# Side-chain swaps in a minibinder against UPF0102 protein HRU80_04325

The surface covered by this binder lies on HRU80_04325, a UPF0102 protein from Ignavibacteriota. It combines strands bearing aliphatic and polar side chains, a loop with aromatic residues, and an adjoining helix. The binder is a helical miniprotein of 94 residues.

Target sequence: MNSGSTKNKGDFGEKMAVDFLEQKGFAIIEKQYRYGKGEIDLIAWHGNTLVFIEVKTRLNLYFGLPEEGITKGKILQIRKTAEAYLHEKKITGTECRFDVVGILKTAEDEYKITHLENAFE

Starting binder: MSAWERVFEEGMRKLREAKSPREFAELAFDTLVELMKYPPARGVAQRLFVRLLYSDDEEEAAERATLDELIEAFVEAMERMMREAREVERRMRQ

Computed backbone of the complex, before any changes:
Amino acid sequence: MNSGSTKNKGDFGEKMAVDFLEQKGFAIIEKQYRYGKGEIDLIAWHGNTLVFIEVKTRLNLYFGLPEEGITKGKILQIRKTAEAYLHEKKITGTECRFDVVGILKTAEDEYKITHLENAFE
Amino acid sequence: MSAWERVFEEGMRKLREAKSPREFAELAFDTLVELMKYPPARGVAQRLFVRLLYSDDEEEAAERATLDELIEAFVEAMERMMREAREVERRMRQ
């Protein structure tokens, strides 16, 4: 299995997020869904809610730049990609939401993980 | 003083004393996660936390910044946003 060797930290974070979410009752149905330039890391059912999930393993510590709109642009791209998924799979009438799983490496093999439900609209 | 205000103030005190970028990152993460437990602060803390996760262009600036510059910029952003949380709490009491 070469997933660890080819990825690197992104794939490790995704596996950690999958394990964490499955323990909370999520059923992961898609990984790395792409449409055009957009990408969603995980798509899952949580009960009857379809959840689009971003997994982030890096923290940007510098808040001094004035470009707060960059985050809004990324959120808009994620929403467009989610709509493409709903259209492709012909899903209608389903409650959806966007979650984020944040992972912070604290030591060589130590991590903190948090799950933000409804992280953005 | 509200419970979330005590969490905020203790978090800022610890952040100003951080000795490494790793310690700063852990304190920022822990402080924001704790603040999210309190309704007046939750939305603001989530927005700041999402900003920590998404600002790719800011990585280069973070690599060039001194630890003191990282701390000051974050504390200033936290103070600005927590003024919003105080306003949220005021409206909740009305």
């Amino acid at each position: 299995m070469n997933s660890g060797s080819t990825k690197n930290k992104g794939d490790f974070g995704e596996k950690m997020a999958v394990d964490f979410l499955e323990q909370k009752g999520f059923a992961i149905i898609e990984k790395q869904y792409r449409y055009g330039k957009g990408e969603i890391d995980l798509i899952a059912w949580h009960g009857n809610t379809l959840v689009f999930i971003e997994v982030k393993t890096r923290l940007n510590l510098y808040f001094g730049l004035p470009e707060e709109g960059i985050t809004k642009g990324k959120i808009l791209q994620i929403r467009k990609t989610a709509e493409a998924y709903l259209h492709e799979k012909k899903i209608t009438g389903t409650e959806c939401r966007f979650d984020v799983v944040g992972i912070l490496k604290t030591a060589e093999d130590e991590y903190k993980i948090t799950h933000l439900e409804n992280a953005f609209e | 003083m509200s419970a979330w205000e005590r969490v905020f103030e203790e978090g800022m005190r610890k952040l100003r004393e951080a000795k490494s970028p790793r310690e700063f990152a852990e304190l920022a993460f822990d402080t924001l996660v704790e603040l999210m437990k309190y309704p007046p602060a939750r939305g603001v803390a989530q927005r700041l936390f999402v900003r920590l996760l998404y600002s790719d262009d800011e990585e280069e600036a973070a690599e060039r910044a001194t630890l003191d510059e990282l701390i000051e910029a974050f504390v200033e952003a936290m103070e600005r946003m927590m003024r919003e949380a105080r306003e949220v709490e005021r409206r909740m009491r009305q």

None of these binders has been made or assayed, so structures and binding effects alike are computed predictions. Each mutant is built from and compared with the working design, the best so far, and replaces it only by ranking higher. Target residues are labelled as such; all others belong to the binder.

## A77Y

Ala77, in helix 5, rests against target Phe63. Predicted binding after the swap to tyrosine remains comparable. The new ring only grazes target Glu68, so its bulk apparently adds little.

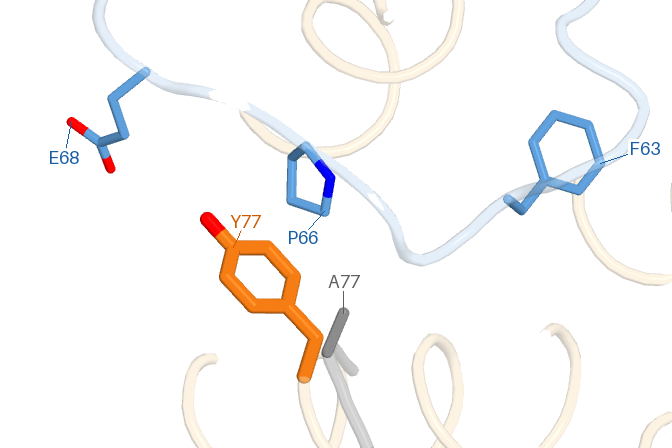
A77Y near target Phe63, Pro66 and Glu68, with the old side chain gray, the new one orange and target residues blue. Only one of the repeated predictions is pictured each time, with dashes for its possible hydrogen bonds; the discussion ignores those that don't recur across predictions.

## D30Q

Asp30 in helix 2, which forms a salt bridge with target Lys112, becomes glutamine. The predicted outcome is a decline in binding. The mutant cannot be placed reliably on the target; the charge pair may help hold this version of the interface together.

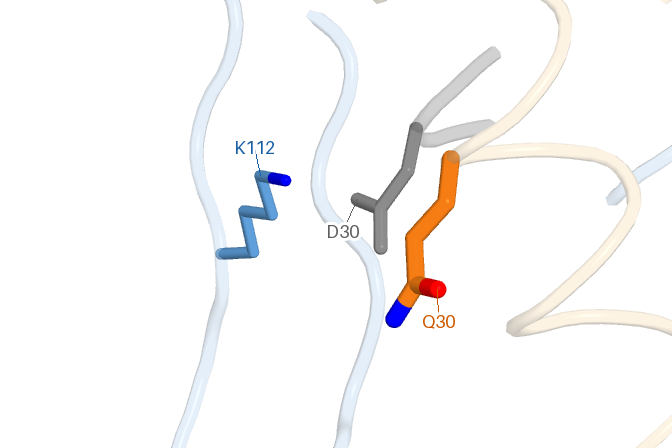
D30Q beside target Lys112.

## Y54L and E58A

Tyr54 in helix 3 lies against target Lys56 and Lys74, and Glu58 in helix 4 against target Leu65. With leucine and alanine in their places, modelled binding comes out far stronger, and this mutant becomes the working design.

Leu54 meets target Glu54, Thr71 and Phe120, while Ala58 brushes target Tyr62 and Leu65. Phe24 and Ala28 also gain contact with target Phe63. A compact, nonpolar leucine may seat the binder better than tyrosine, although neither swap is examined alone.

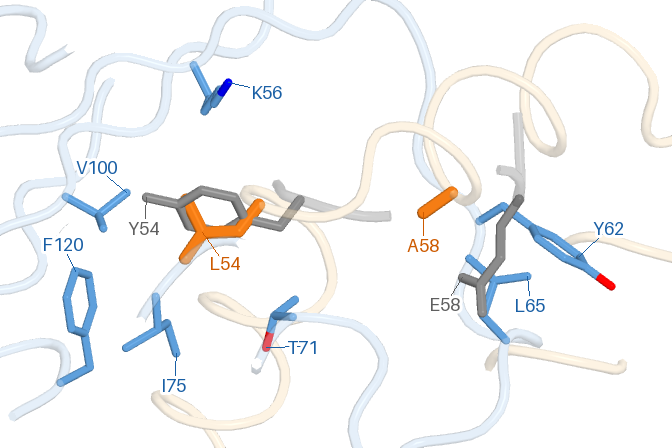
Y54L and E58A amid target residues including Lys56, Leu65, Thr71 and Phe120.

## F49I and A77L

Phe49 in helix 3 covers target Thr114 and Leu116, while Ala77 now only skims target Phe63. The form carrying isoleucine and leucine at these positions is predicted to grip far less tightly.

Leu77 reaches target Phe63, but Leu48 loses that ring, and Ile49 retains only target Leu116. Reduced coverage of the strand, crowding at the loop, or both could be responsible.

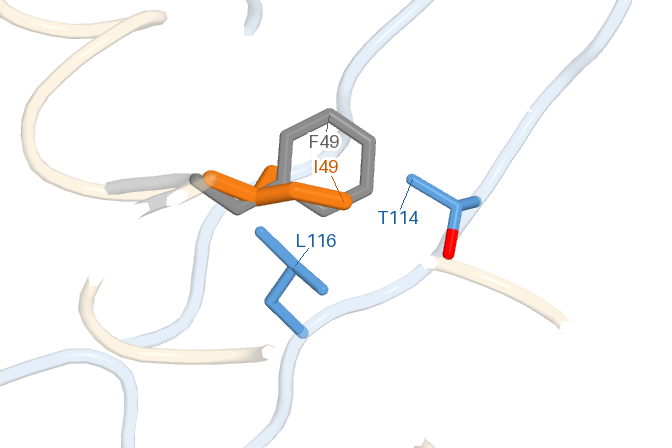
F49I against target Thr114 and Leu116.

## F29Y

Phe29 in helix 2 nestles among target Leu61, Leu104, Lys112, Ile113 and Thr114. On the swap to tyrosine, computed binding deteriorates relative to the working design.

Tyr29 hydrogen-bonds to the target backbone at Gly102, Lys112 and Thr114, and to that threonine's side chain, but leaves target Leu61 and Ile113. These bonds may not repay the cost of stripping water from a hydroxyl and shifting the ring.

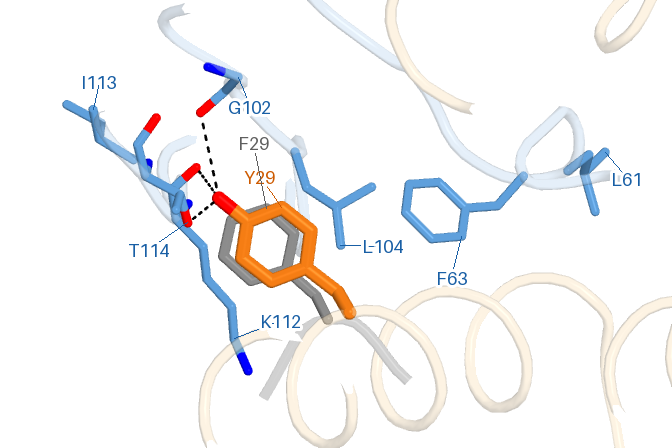
F29Y among target Leu61, Gly102, Leu104, Lys112 and Thr114.

## A62F and E69Y

Ala62 in helix 4 fits against target Asn60, Leu61 and Tyr62; Glu69 in helix 5 scarcely reaches that tyrosine. After both become aromatic, predicted binding deteriorates.

Tyr69 hydrogen-bonds to target Tyr62, but Phe62 lacks the contact with target Leu61, and Leu48 parts from target Phe63. The added bulk may disturb the fit around the loop.

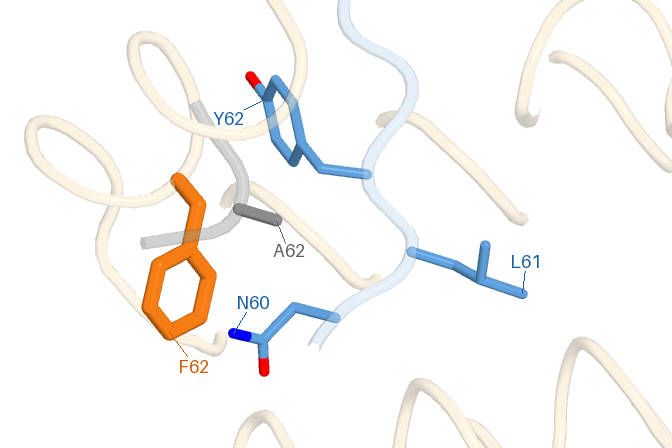
A62F beside target Asn60, Leu61 and Tyr62.

## F29W and D57E

Phe29, lodged between the target's strands and loop, becomes tryptophan, and Asp57 in helix 4, which grazes target Leu65, becomes glutamate. The computed outcome is an improvement in binding, and both swaps are carried forward.

Trp29 extends to target Gly102 and Ile103, keeps target Leu61 and hydrogen-bonds to target Thr114. Glu57 lightly touches target Leu65 and Ile70. The broad indole offers a plausible explanation, but its contribution is not isolated.

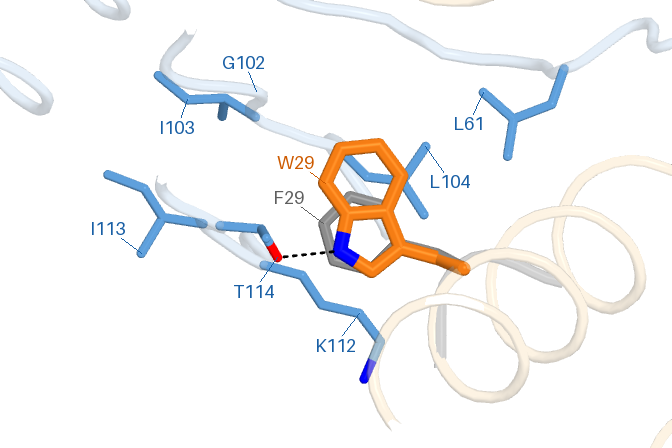
F29W among target Leu61, Gly102, Ile103, Leu104 and Thr114.

## L53P and L54K

In helix 3, Leu53 contacts target Lys56, Val100 and Gly102 and makes a backbone hydrogen bond to target Arg58. Leu54 lies against target Thr71, Ile75 and Phe120. With proline and lysine here, predicted binding comes out far weaker.

No dependable bound structure emerges. Proline probably distorts the helix, and lysine would bring a charge into largely nonpolar surroundings.

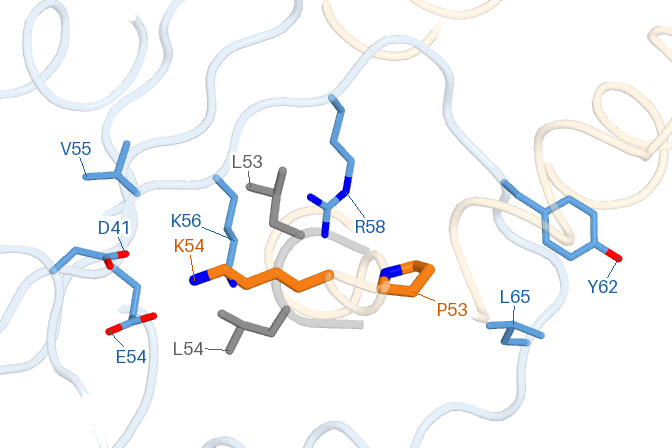
L53P and L54K laid onto the earlier design's pose, near target Glu54, Lys56 and Arg58.

## V50L

Val50 in helix 3 touches target Ala119. The leucine form is expected to grip about as tightly. Leu50 also reaches target Val100 and Phe120, but Trp29 loses its hydrogen bond to target Thr114, so gains and losses may cancel.

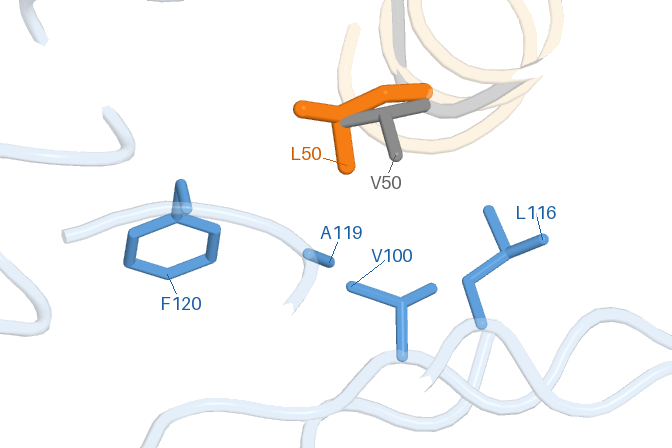
V50L near target Val100, Leu116, Ala119 and Phe120.

## R22Q and V33T

In helix 2, Arg22 hydrogen-bonds to the backbone of target Thr106, and Val33 leans on target Thr114. When they become glutamine and threonine, modelled binding holds steady. Gln22 preserves the backbone bond and Thr33 hydrogen-bonds to target Thr114, apparently an even exchange.

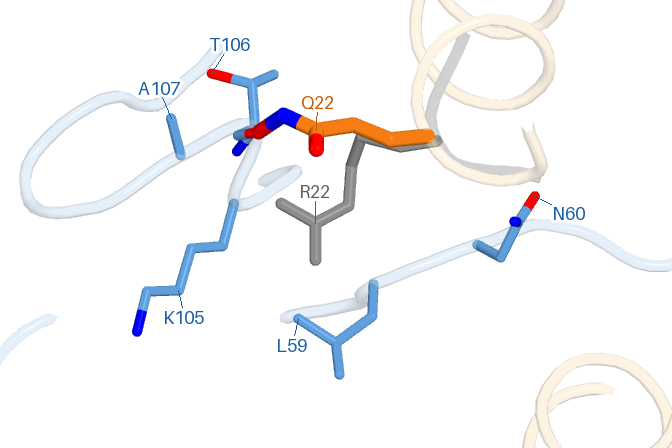
R22Q near target Asn60, Thr106 and Ala107.

## L15A

Leu15 in helix 1 has no lasting contact with the target. After the swap to alanine, predicted binding improves, and the mutant becomes the working design.

Ala15 also stays clear of the target. Elsewhere, Leu70 gains target Asn60, while Gln46 loses target Leu116 and Asn118. These contacts do not explain the gain, which might arise from the way the binder's helices settle together.

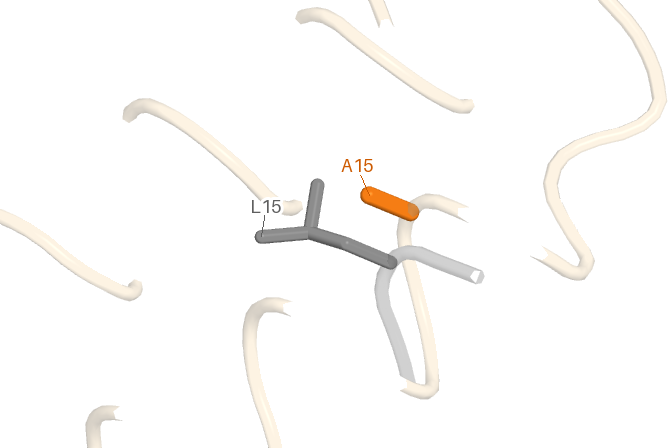
L15A, with no target residue close enough to draw.

## R22Q

Arg22, now only brushing target Asn60 and Ala107, is changed to glutamine on its own. The predicted outcome is essentially no change in binding. Gln22 just reaches target Asn60, suggesting a peripheral position.

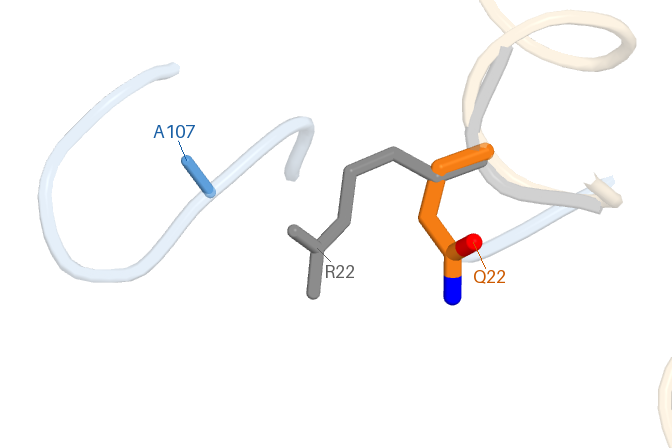
R22Q beside target Ala107.

## R51V and S55A

Arg51 in helix 3 forms a salt bridge with target Glu67 and touches target Thr71. Ser55, in the following loop, skims target Arg58, Leu65, Ile70 and Thr71. With valine and alanine, computed binding comes out about equal to that of the working design.

Val51 meets target Leu65, Glu67 and Ile70, and Ala55 settles on the same isoleucine. Nonpolar contact may compensate for the lost charge pair.

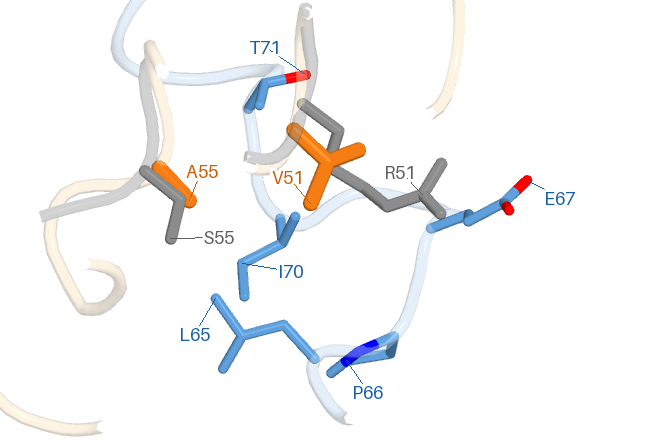
R51V and S55A near target Leu65, Glu67, Ile70 and Thr71.

## D30Q and L48M

Asp30 pairs with target Lys112, and Leu48 in helix 3 presses on target Phe63. The form with glutamine and methionine is predicted to hold on about as firmly.

Met48 keeps the ring contact, while Gln30 finds no regular partner. Unlike before, losing the salt bridge is tolerated, perhaps because the interface now has more support elsewhere or because methionine compensates.

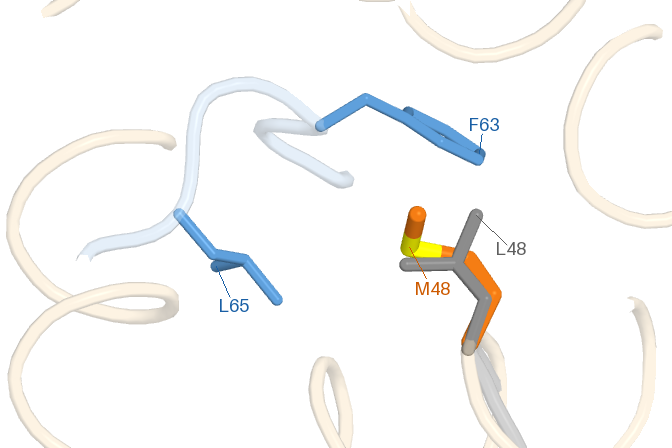
L48M beside target Phe63 and Leu65.

## Q46H and L54P

Gln46 in helix 3 hydrogen-bonds to the backbone of target Glu117, and Leu54 sits among target Glu54, Thr71, Ile75, Val100 and Phe120. When they become histidine and proline, modelled binding deteriorates sharply.

His46 makes only glancing contacts, and Pro54 touches just target Lys56. Vacating the nonpolar patch and straining the helix are likely costs, though the lost hydrogen bond may also matter.

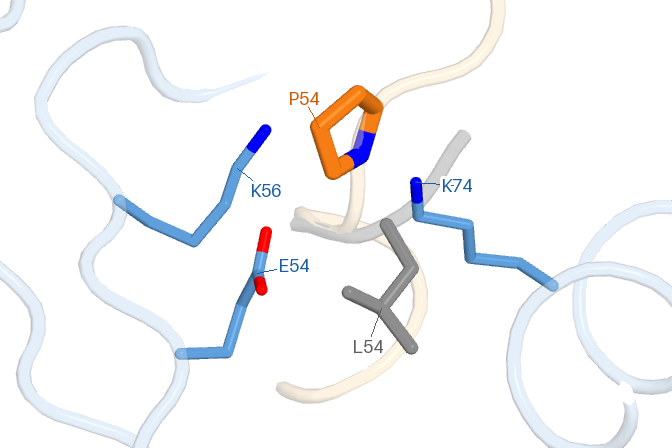
L54P near target Glu54, Lys56 and Lys74, with the old binder laid onto the new pose.

## R22E

Arg22 lies at the fringe of target Asn60 and Ala107. After the swap to glutamate, predicted binding remains comparable. Glu22 grazes target Asn60, and nearby Glu26 gains a salt bridge with target Lys112. Charge at position 22 seems to matter little.

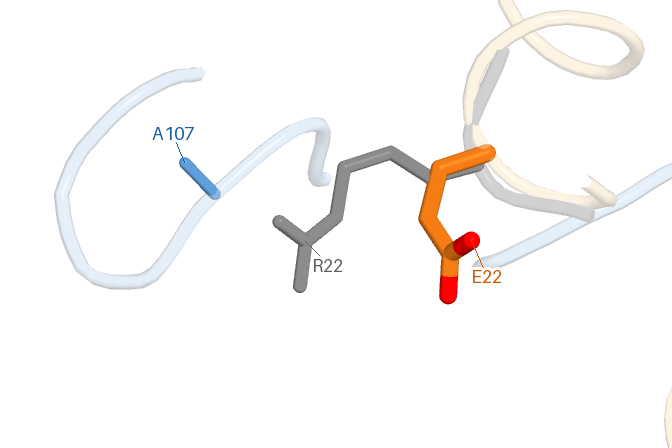
R22E beside target Ala107.

## A61I

Ala61 in helix 4, which rests on target Tyr62, becomes isoleucine. The computed outcome is no appreciable change in binding. Ile61 touches the same ring while Ala65 loses it, so the larger residue may merely redistribute contact.

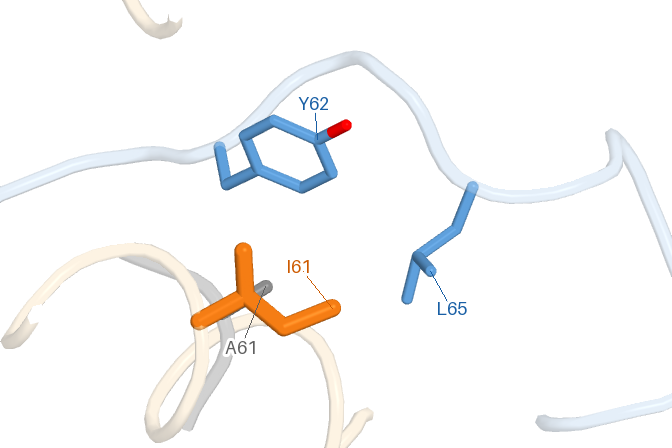
A61I near target Tyr62 and Leu65.

## W29F and S55A

Trp29 spans the target's strands and hydrogen-bonds to target Thr114, while Ser55 sits loosely near target Ile70. With phenylalanine and alanine, predicted binding comes out about level with the working design.

Phe29 gives up the hydrogen bond and target Gly102 and Ile103 but regains target Ile113; Ala55 rests on target Ile70. Either tryptophan has little advantage here or alanine offsets its loss.

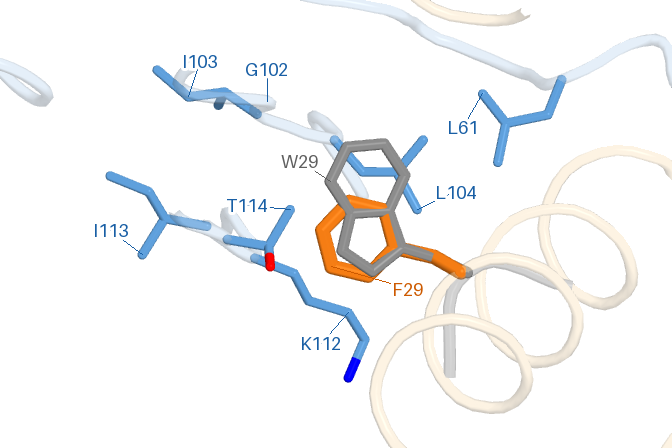
W29F among target Gly102, Ile103, Leu104, Ile113 and Thr114.

## L48I and E59F

Leu48 contacts target Phe63, and Glu59 in helix 4 forms a salt bridge with target Arg58. The form with isoleucine and phenylalanine is expected to grip about as tightly.

Both new residues keep those partners, and Arg47 gains a salt bridge with target Glu67. That pairing, or the aromatic ring lying against arginine, may make up for the missing charge.

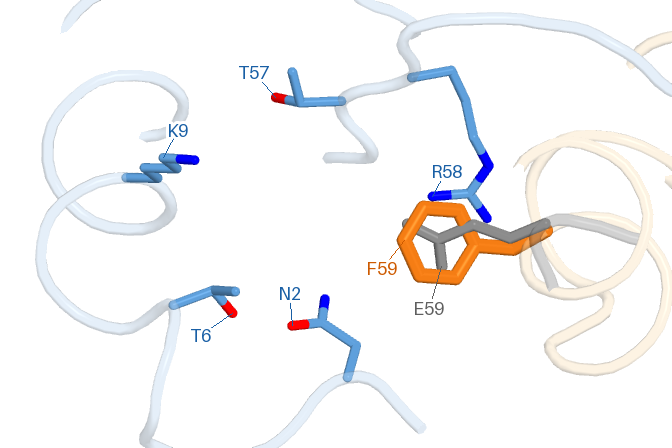
E59F near target Lys9, Thr57 and Arg58.

## The resulting binder

The best design overall is the mutant made by L15A, which also carries Y54L, E58A, F29W and D57E. It is predicted to bind far better than the start, and its interface is modelled with confidence.

Final binder: MSAWERVFEEGMRKAREAKSPREFAELAWDTLVELMKYPPARGVAQRLFVRLLLSDEAEEAAERATLDELIEAFVEAMERMMREAREVERRMRQ

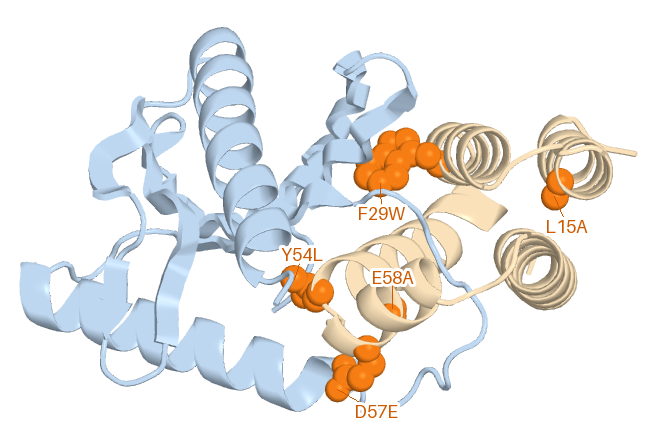
The final complex, with the target pale blue, the binder pale orange and side chains that differ from the start as orange spheres.

## What this surface asks of a binder

The predictions favor nonpolar coverage of the target's strands. In the best design, Leu54 occupies the patch formed by target Thr71, Ile75, Val100 and Phe120, with Leu53 alongside and Phe49 over target Thr114 and Leu116. Position 29 suits tryptophan or phenylalanine. Much of this evidence comes from paired swaps, so individual contributions remain uncertain.

Around target Tyr62 and Phe63, the models favor alanines at 62 and 77 among larger nonpolar residues such as Leu52, Leu70 and Phe74. Leucine, methionine and isoleucine all appear acceptable at 48. Position 22 is permissive, and the salt bridges from 51 and 59 seem replaceable, whereas the value of Asp30 depends on context.

The predictions argue against proline in helix 3, lysine at 54 and tyrosine at 29, and against the pairs F49I with A77L and A62F with E69Y. On this surface, extra hydrogen bonds alone do not ensure stronger predicted binding.